The target is an aminopeptidase from Verrucomicrobiota.

Target sequence: MNNEKMTKVKWICSAAVVMALVSSCSTTRSISDTAYAPSPVNARNCFPPHPQTRELSEFDVLGIEPNQSISEEEIVRASARAQRVALTRGNSILLVQSGAQYPDGPMISDLEKSFRVVPFTGVATQTGESYSKVLRLAAAKAGADHVVCYWGILESASEGAATKTISWVPVVNWVIPDEKQHMRIRVKMAVVDVLTGSWTVFSPEPVESQAWSTSPRREVVDQKQVEKLKAKAYEASARGLLSQAVD

Starting minibinder: MREPLLSVPGLLVNTPEQRALYAALLQKAYREGISPEEVPTREAFEEFARSDPLARRFREALRR

In silico complex, binder last:
């Protein structure tokens, strides 16, 4: 058997897979979606679909008016102040997962190691009032010093697809002809001081995994893999939050 | 699709200057029709961050 025959077969299969992967796409979902399903291969799911979960706006959580601008004078005055938002270990926090009625249990468990956690809904039922005030009032009534809100985004992409939506996938795997899927969860956290309304925002390192996606019946396995990846993301988020806490 | 505009590894916004610049950058993106949900790729985000003076100023504030 000569290696040129096998190499040519690999290139022919790679070309066919590349043409199929060009019709493939990436998807983005909230970690708060009630059912995680693998991305369909068809092109309609390659573009930003309608959100399955209504997320909280950063403007609403942080209390920022979207239609206003901060003047240069306000920026200069802010730079003269050296105040930071800091959590105190052992204190109570109001925990909110954007788009979820209740924060996921693994996040609660991770944070309960250092804080008293009061879960609260991340589903806004009222418009018109600043949701930041709703959260701060709820926290005050629960005896919490801070609101901790988090957003999570699950991204899935086929290895070798070359679209702007998957620029974070390593290009080195472009020539591999199989259906390797990369999954990534990114979390953003906001911490809001109940008394002052001051806030901080941070993003822990994204968590990633790779899985082979070849079967139409992989949905149960993919759901378990998503749950494992979420647990890793929550552990990283909790570590990031605790690194900012004081005793 | 929802992708926070300034979601970068190790982001921490915790000084008054950093908060003011972060809020201003979110407001600018909103006014210009650049939704965080519509900046889907790292290349598009990096181009915005390169070409926008406010985004550059914010990144400098993160390093201080």
């Amino acid at each position: 058997m000569n290696n040129e025959k096998m190499t040519k077969v690999k290139w022919i299969c790679s070309a066919a897979v590349v043409m199929a992967l060009v019709s493939s796409c990436s998807t983005t979902r909230s970690i708060s979606d009630t059912a995680y399903a693998p991305s369909p291969v068809n092109a309609r799911n390659c573009f930003p679909p309608h959100p399955q979960t209504r997320e909280l706006s950063e403007f609403d959580v942080l209390g920022i008016e979207p239609n206003q601008s901060i003047s240069e004078e306000e920026i200069v005055r802010a730079s003269a102040r050296a105040q930071r938002v800091a959590l105190t270990r052992g204190n109570s926090i109001l925990l909110v997962q954007s788009g979820a009625q209740y924060p996921d249990g693994p996040m609660i468990s991770d944070l309960e190691k250092s804080f008293r956690v009061v879960p609260f809904t991340g589903v806004a039922t009222q418009t018109g009032e600043s949701y930041s005030k709703v959260l701060r009032l709820a926290a005050a009534k629960a005896g919490a010093d801070h609101v901790v809100c988090y957003w999570g985004i699950l991204e899935s992409a086929s290895e070798g697809a070359a679209t702007k939506t998957i620029s974070w996938v390593p290009v080195v795997n472009w020539v591999i002809p199989d259906e390797k899927q990369h999954m990534r969860i990114r979390v953003k956290m906001a911490v809001v001081d109940v008394l002052t309304g001051s806030w901080t925002v941070f993003s822990p390192e994204p968590v990633e995994s790779q899985a082979w996606s070849t079967s139409p019946r992989r949905e149960v396995v993919d759901q378990k893999q998503v749950e494992k990846l979420k647990a890793k993301a929550y552990e990283a988020s909790a570590r990031g939050l605790l690194s900012q806490a004081v005793d | 699709m929802r992708e926070p505009l300034l979601s970068v590894p190790g982001l921490l916004v915790n000084t008054p200057e950093q908060r003011a610049l972060y809020a201003a950058l979110l407001q600018k993106a909103y006014r210009e029709g650049i939704s965080p949900e519509e900046v889907p790729t790292r290349e598009a985000f990096e181009e915005f961050a390169r070409s926008d003076p406010l985004a550059r100023r914010f990144r400098e504030a993160l390093r201080r």

No binding is measured here; every structure and effect comes from a prediction model.

Step 1. How does the binder fare with Pro9 to Asn and Asn14 to His? Both sit in loops: Pro9 rests on target Pro206, while Asn14 touches target Arg84 and hydrogen-bonds to Thr200 and the Val85 backbone.

Prediction: The rank is about the same, and the baseline stays. Asn9 meets target Glu205, His14 touches Thr200 without the hydrogen bonds, and the binder shifts. These contacts do not explain why the losses cost so little.

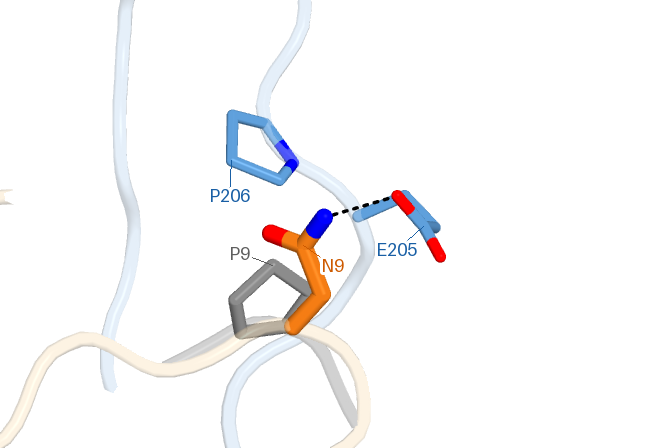
Pro9 to Asn near target Glu205 and Pro206, with the old side chain gray, the new one orange and target residues blue. Throughout, dashed lines are the polar contacts of just the one model drawn; the description keeps to bonds found in a majority of the models.

Step 2. What about Glu3 to Ile and Gln27 to His? Glu3 forms a salt bridge with target Arg186 but lies near the like-charged Glu155. Gln27, in the first helix, touches target Ile64, Pro66 and Gln68 and hydrogen-bonds to that loop's backbone.

Prediction: The pair is harmless but is not kept. Ile3 lies against target Glu55 and Ile153, and His27 bonds to the Pro66 backbone. Losing an attraction and a repulsion together may roughly balance.

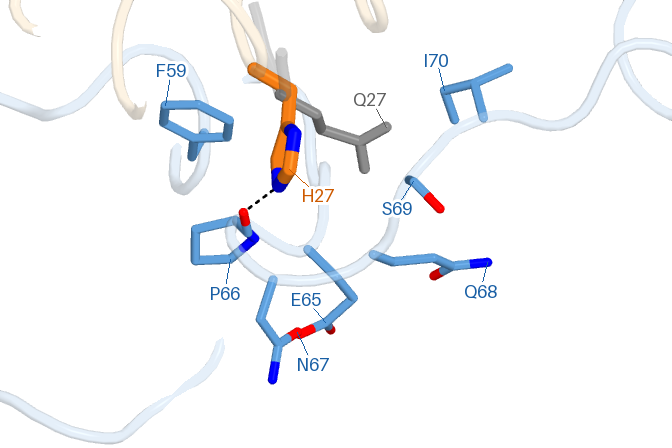
Gln27 to His beside target Phe59 and the stretch from Glu65 to Ile70.

Step 3. What follows from Val8 to Thr and Tyr30 to Ile? Val8 only grazes target Ser203, while Tyr30 leans on target Phe59 and Pro66.

Prediction: The design ranks lower and is dropped. Thr8 remains marginal, Ile30 reaches only Phe59, and the binder shifts, taking its Leu21 off target Ile75. A broad ring may span this patch better than a short, branched side chain.

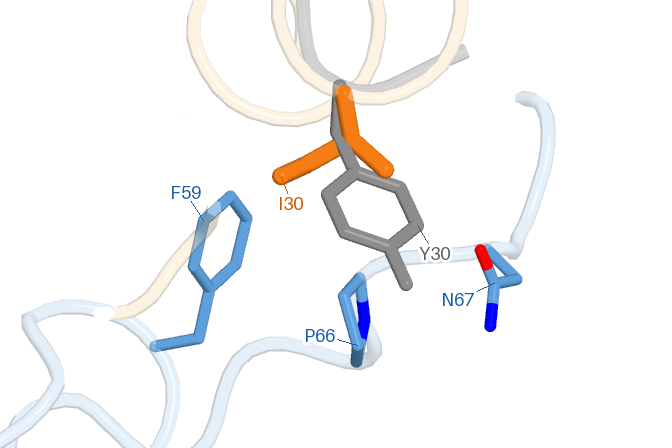
Tyr30 to Ile with target Phe59, Pro66 and Asn67.

Step 4. What happens with Tyr22 to Phe and Leu26 to Phe? On the first helix, Tyr22 hydrogen-bonds to target Glu58 and Lys188 and nestles against Trp199 and Val201. Leu26 contacts target Glu58 and Phe59.

Prediction: This ranks far worse and is discarded. The model cannot place the binder reliably. Removing the tyrosine hydroxyl could leave charged target groups without a partner, or the larger Phe26 could crowd its site.

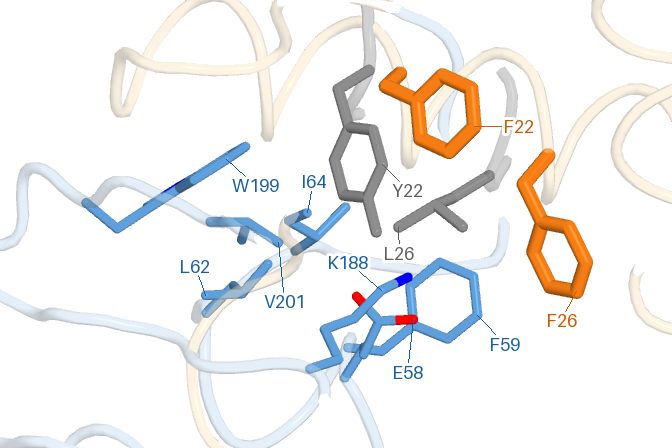
Tyr22 to Phe and Leu26 to Phe, overlaid on the earlier pose, near target Glu58, Phe59, Lys188 and Trp199.

Step 5. How do Pro4 to Ala and Val39 to Phe compare? Both are loop positions: Pro4 sits against target Ile153 and Lys188, and Val39 has no consistent contact.

Prediction: The modelled interaction gets stronger, making this the new baseline. Ala4 brushes target Glu58 and Phe59. The backbones of binder Phe39 and Ser7 bond to target Arg186, and that of Pro40 to Arg184. The loops may settle better against the target's strands, though neither change can be credited alone.

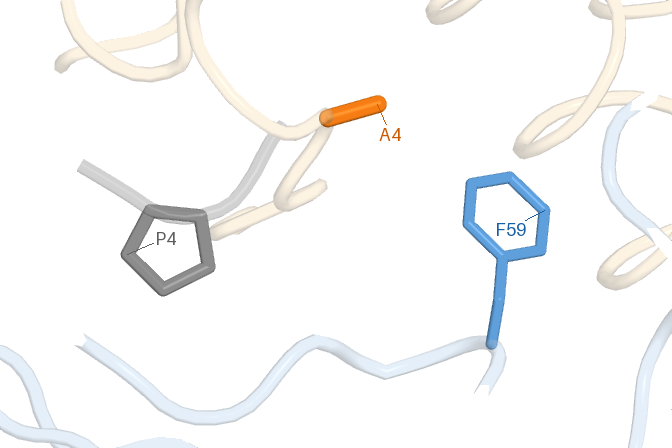
Pro4 to Ala near target Phe59, with the old binder overlaid on the new pose.

Step 6. What do Leu6 to Met and Arg57 to Leu do? The Leu6 backbone bonds to target Lys188. Arg57, in the third helix, forms a salt bridge with target Glu72 and touches Ile75.

Prediction: They are harmful and are not kept. Met6 preserves the backbone bond, but Leu57 hardly reaches Glu72, so the missing charge pair is a plausible cause.

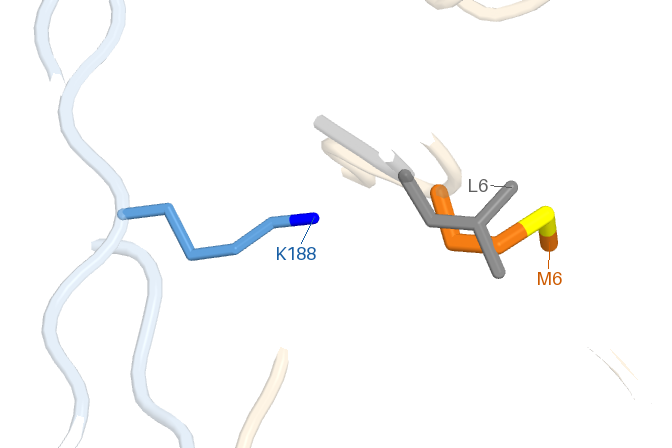
Leu6 to Met beside target Lys188.

Step 7. Where do Pro16 to Ala and Arg19 to Gln lead? Early in the first helix, Pro16 touches target Arg81 and Ala82. Arg19 lies along target Trp199 and bonds to the backbones of Gln83 and Trp199.

Prediction: Little changes in rank, and the baseline holds. Ala16 finds target Ala78, while Gln19 keeps both the packing and the bond at Trp199, which may be enough.

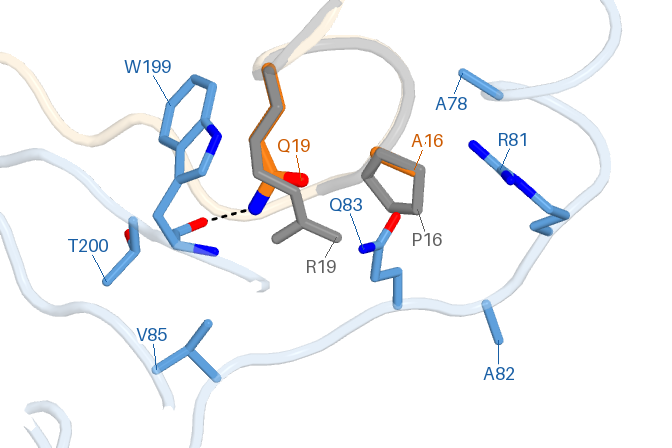
Pro16 to Ala and Arg19 to Gln among target Ala78, Arg81, Ala82, Gln83 and Trp199.

Step 8. And Pro16 to Phe with Arg19 to Leu? The same contacts are involved: Pro16 with target Arg81 and Ala82, Arg19 with Gln83 and Trp199.

Prediction: The variant ranks far lower and is set aside. No dependable placement emerges. Unlike glutamine, leucine has no side-chain hydrogen-bond donor, and phenylalanine may be too bulky where alanine fits.

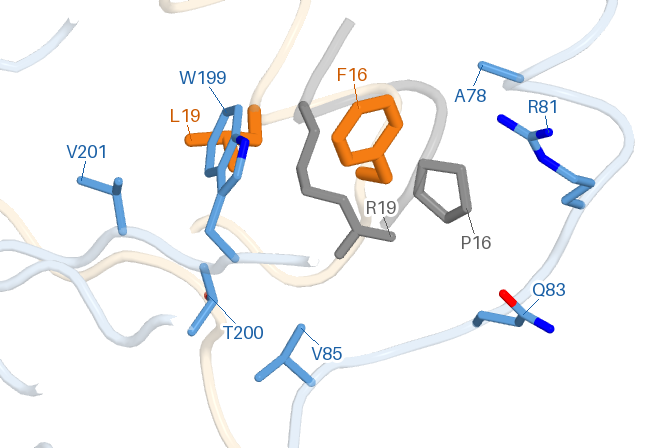
Arg19 to Leu and Pro16 to Phe, overlaid on the earlier pose, near target Ala78, Arg81, Gln83 and Trp199.

Step 9. What comes of Tyr22 to Asn and Tyr30 to Met? Tyr22 links target Glu58 and Lys188 while touching Trp199 and Val201; Tyr30 covers target Phe59 and Pro66.

Prediction: The pair is very harmful, so the baseline remains. The binder's position becomes uncertain. Asparagine is polar but probably too short to replace Tyr22, and the ring at position 30 is gone too.

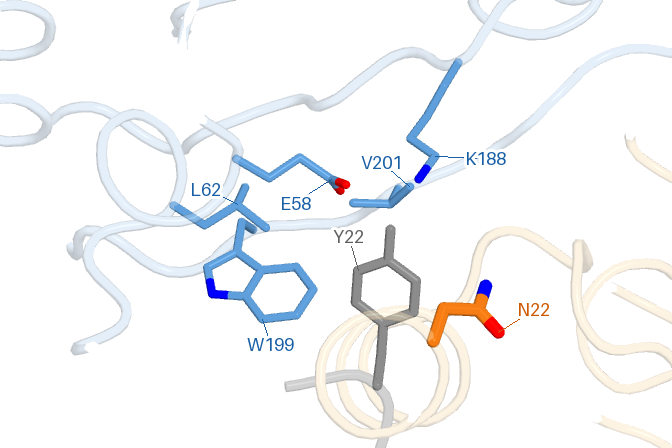
Tyr22 to Asn, overlaid on the earlier pose, with target Glu58, Leu62, Lys188, Trp199 and Val201.

Step 10. How about Ser7 to Trp and Leu11 to Gly? The Ser7 backbone bonds to target Arg186, and Leu11, in the binder's strand, pairs backbone to backbone with target Ser203.

Prediction: The modelled interaction weakens, and neither change is kept. Trp7 lies on Arg186 and Ser203, but binder Gly10 and Gly11 both lose their bonds to Ser203. Flexible glycine may loosen the strand, or tryptophan may displace it.

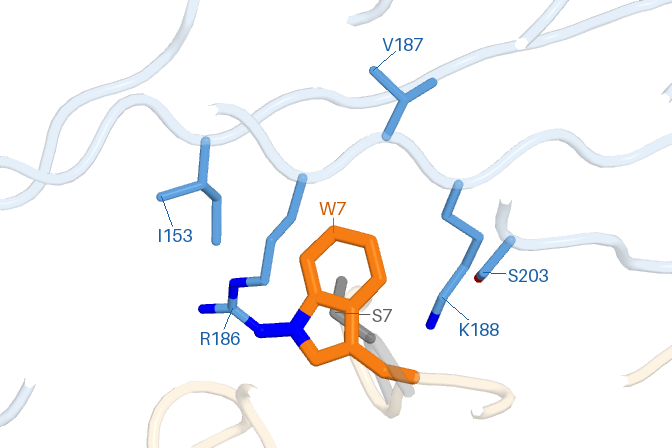
Ser7 to Trp near target Ile153, Arg186 and Ser203, with the old binder overlaid on the new pose.

Step 11. What is the effect of Leu12 to Ala and Gln27 to Arg? Leu12 rests on target Phe202. Gln27 touches target Ile64, Pro66 and Ile70 and bonds to the Glu65 and Gln68 backbones.

Prediction: This ranks higher and becomes the baseline. Ala12 still meets Phe202. Arg27 stretches across target Phe59, Pro66, Gln68 and Ile70, keeping the Glu65 bond. Binder Ala4 gains a backbone bond to target Glu58, and Arg31 bonds to the Asn67 backbone. Arginine's long chain and donor tip may suit this loop, though Ala12 could also contribute.

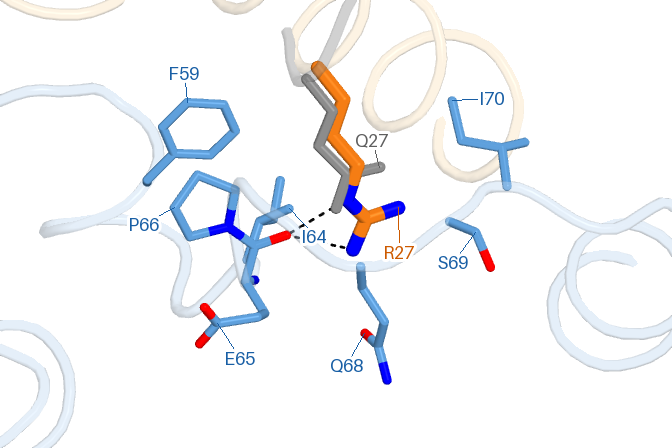
Gln27 to Arg among target Phe59, Ile64, Glu65, Pro66, Gln68 and Ile70.

Step 12. What happens with Leu11 to Trp and Glu17 to Ser? Leu11 pairs with the backbone of target Ser203, while Glu17 just skims target Ser79.

Prediction: The rank falls steeply, and the variant is dropped. The model finds no convincing arrangement. With little contact to lose at position 17, tryptophan's bulk disturbing the strand is one possible cause.

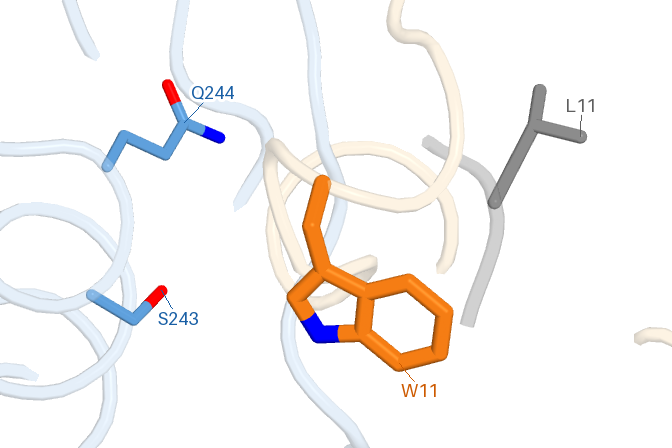
Leu11 to Trp, overlaid on the earlier pose, near target Ser243 and Gln244.

Step 13. What do Val8 to Leu and Glu17 to Tyr bring? Val8 has only glancing contact with target Ser203, as does Glu17 with target Ser79.

Prediction: They are strongly harmful and are left behind. The binder cannot be positioned with confidence, which the old contacts do not explain.

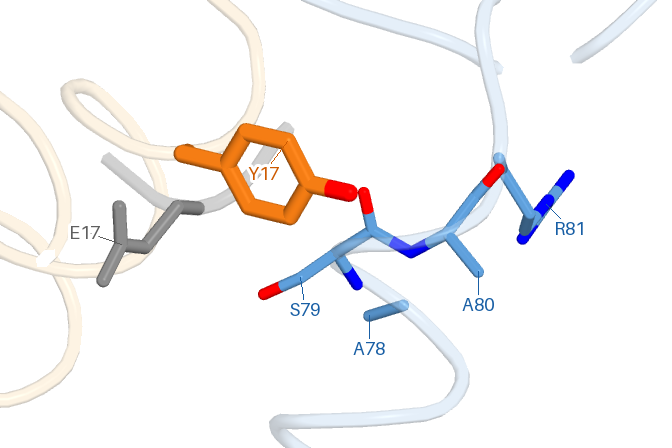
Glu17 to Tyr, overlaid on the earlier pose, beside target Ala78, Ser79, Ala80 and Arg81.

Step 14. How do Glu3 to Gln and Leu6 to Gln fare? Glu3 now touches target Ser57, and the Leu6 backbone bonds to target Glu58 and Lys188.

Prediction: The modelled interaction gets much weaker; the baseline stands. Neither glutamine holds a contact, and binder Ala4 and Leu5 lose their grip on Glu58. Since methionine kept a backbone bond at position 6, a nonpolar side chain there may help seat the loop.

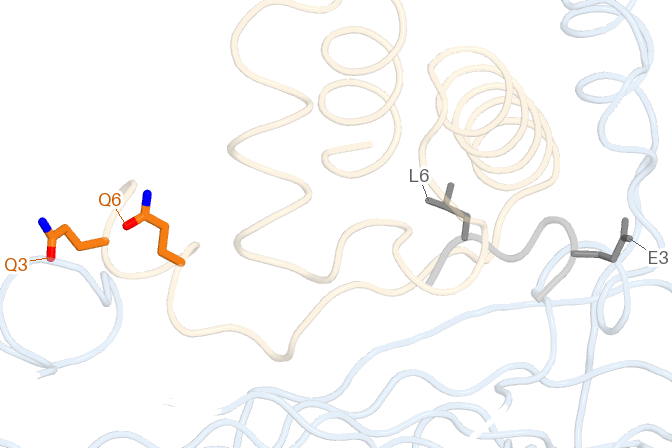
Glu3 to Gln and Leu6 to Gln, with the old binder overlaid on the new pose and no target residue near enough to draw.

Step 15. What about Ala4 to Glu and Leu5 to Phe? Ala4 bonds to the backbone of target Glu58 and touches Phe59. Leu5 tucks against target Glu58, Trp151 and Lys188.

Prediction: The design ranks worse and is not kept. Both new residues make only faint contact, and binder Ser7 and Pro9 release target Arg186. Glu4 may be repelled by Glu58, and Phe5 may not fit leucine's niche.

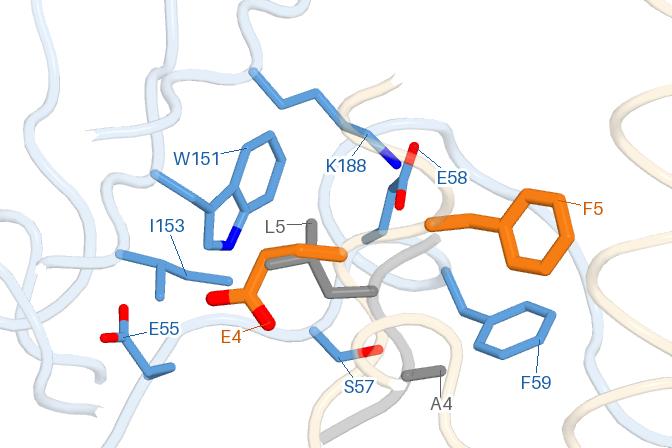
Leu5 to Phe and Ala4 to Glu near target Glu58, Phe59, Trp151 and Lys188.

Step 16. Where do Leu5 to Ala and Val13 to Glu leave the design? Leu5 contacts target Glu58, Trp151 and Lys188, while Val13 sits on target Val201 and pairs with its backbone.

Prediction: It ranks much lower and is discarded. Ala5 loses contact, Glu13 leaves Val201, and the binder shifts. Alanine is probably too small for the niche, and a charge is likely a poor match for Val201.

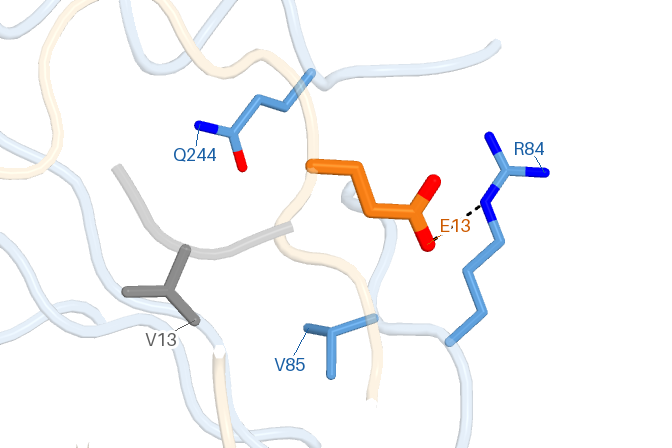
Val13 to Glu near target Arg84, Val85 and Gln244, with the old binder overlaid on the new pose.

Step 17. What follows from Pro16 to Gln and Leu26 to Asn? Pro16 touches target Ser79, Arg81 and Ala82; Leu26 lies against target Glu58 and Phe59.

Prediction: The rank is far worse, and the baseline is retained. Gln16 contacts target Ala78 and Gln83 instead. Asn26 keeps only Phe59, and binder Ala4 and Leu5 lose contacts nearby. Leucine's nonpolar bulk may support this corner, though Gln16 could share the blame.

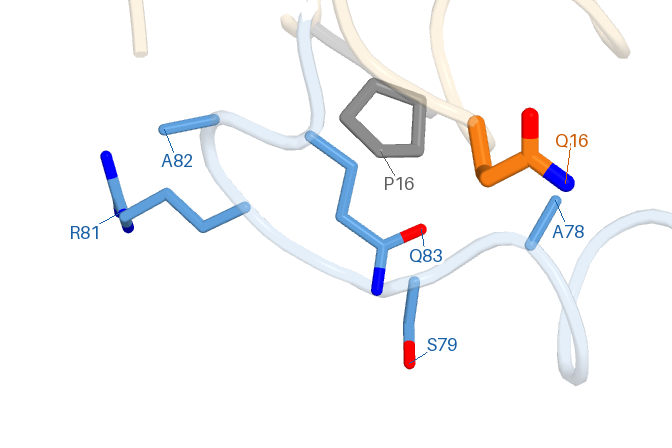
Pro16 to Gln beside target Ala78, Ser79, Arg81, Ala82 and Gln83.

The best design is the one from step 11, carrying Pro4 to Ala, Leu12 to Ala, Gln27 to Arg and Val39 to Phe. It ranks far higher than the start, with a confidently predicted interface.

Final sequence: MREALLSVPGLAVNTPEQRALYAALLRKAYREGISPEEFPTREAFEEFARSDPLARRFREALRR

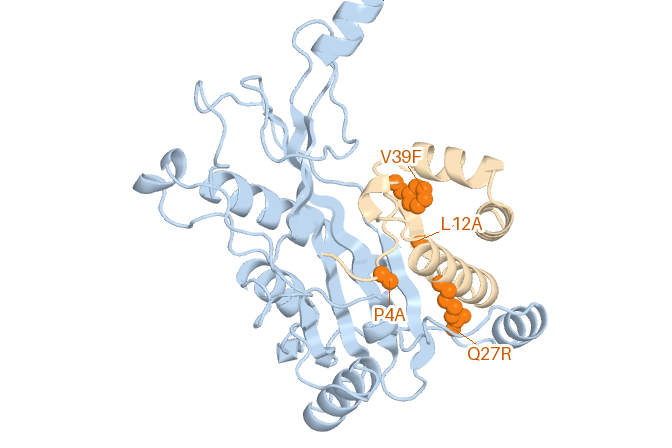
The whole final complex, with the target pale blue, the binder pale orange and side chains that differ from the start as orange spheres.

Because changes come in pairs, preferences at single positions are inferences. The predictions favor a binder strand, positions 10 to 13, paired with the backbone of target Val201 and Ser203, with leucine at 11 and valine at 13. The loop before it does best with alanine at 4 and leucines at 5 and 6, lying by target Glu58, Trp151 and Lys188.

On the first helix, they favor a small residue at 16, a hydrogen-bond donor at 19 for the target's Trp199 backbone, and tyrosine at 22, offering both a ring and a hydroxyl. Leucine at 26, arginine at 27 and tyrosine at 30 cover target Phe59 and the loop around Pro66. Elsewhere, the binder backbone at 39 and 40 meets target Arg186 and Arg184, and a positive charge at 57 complements target Glu72.

The predictions argue against extra bulk at binder positions 5, 11, 16 and 26, glycine at 11, acidic residues at 4 and 13, polar replacements at 6 and 26, and giving up the tyrosines at 22 and 30.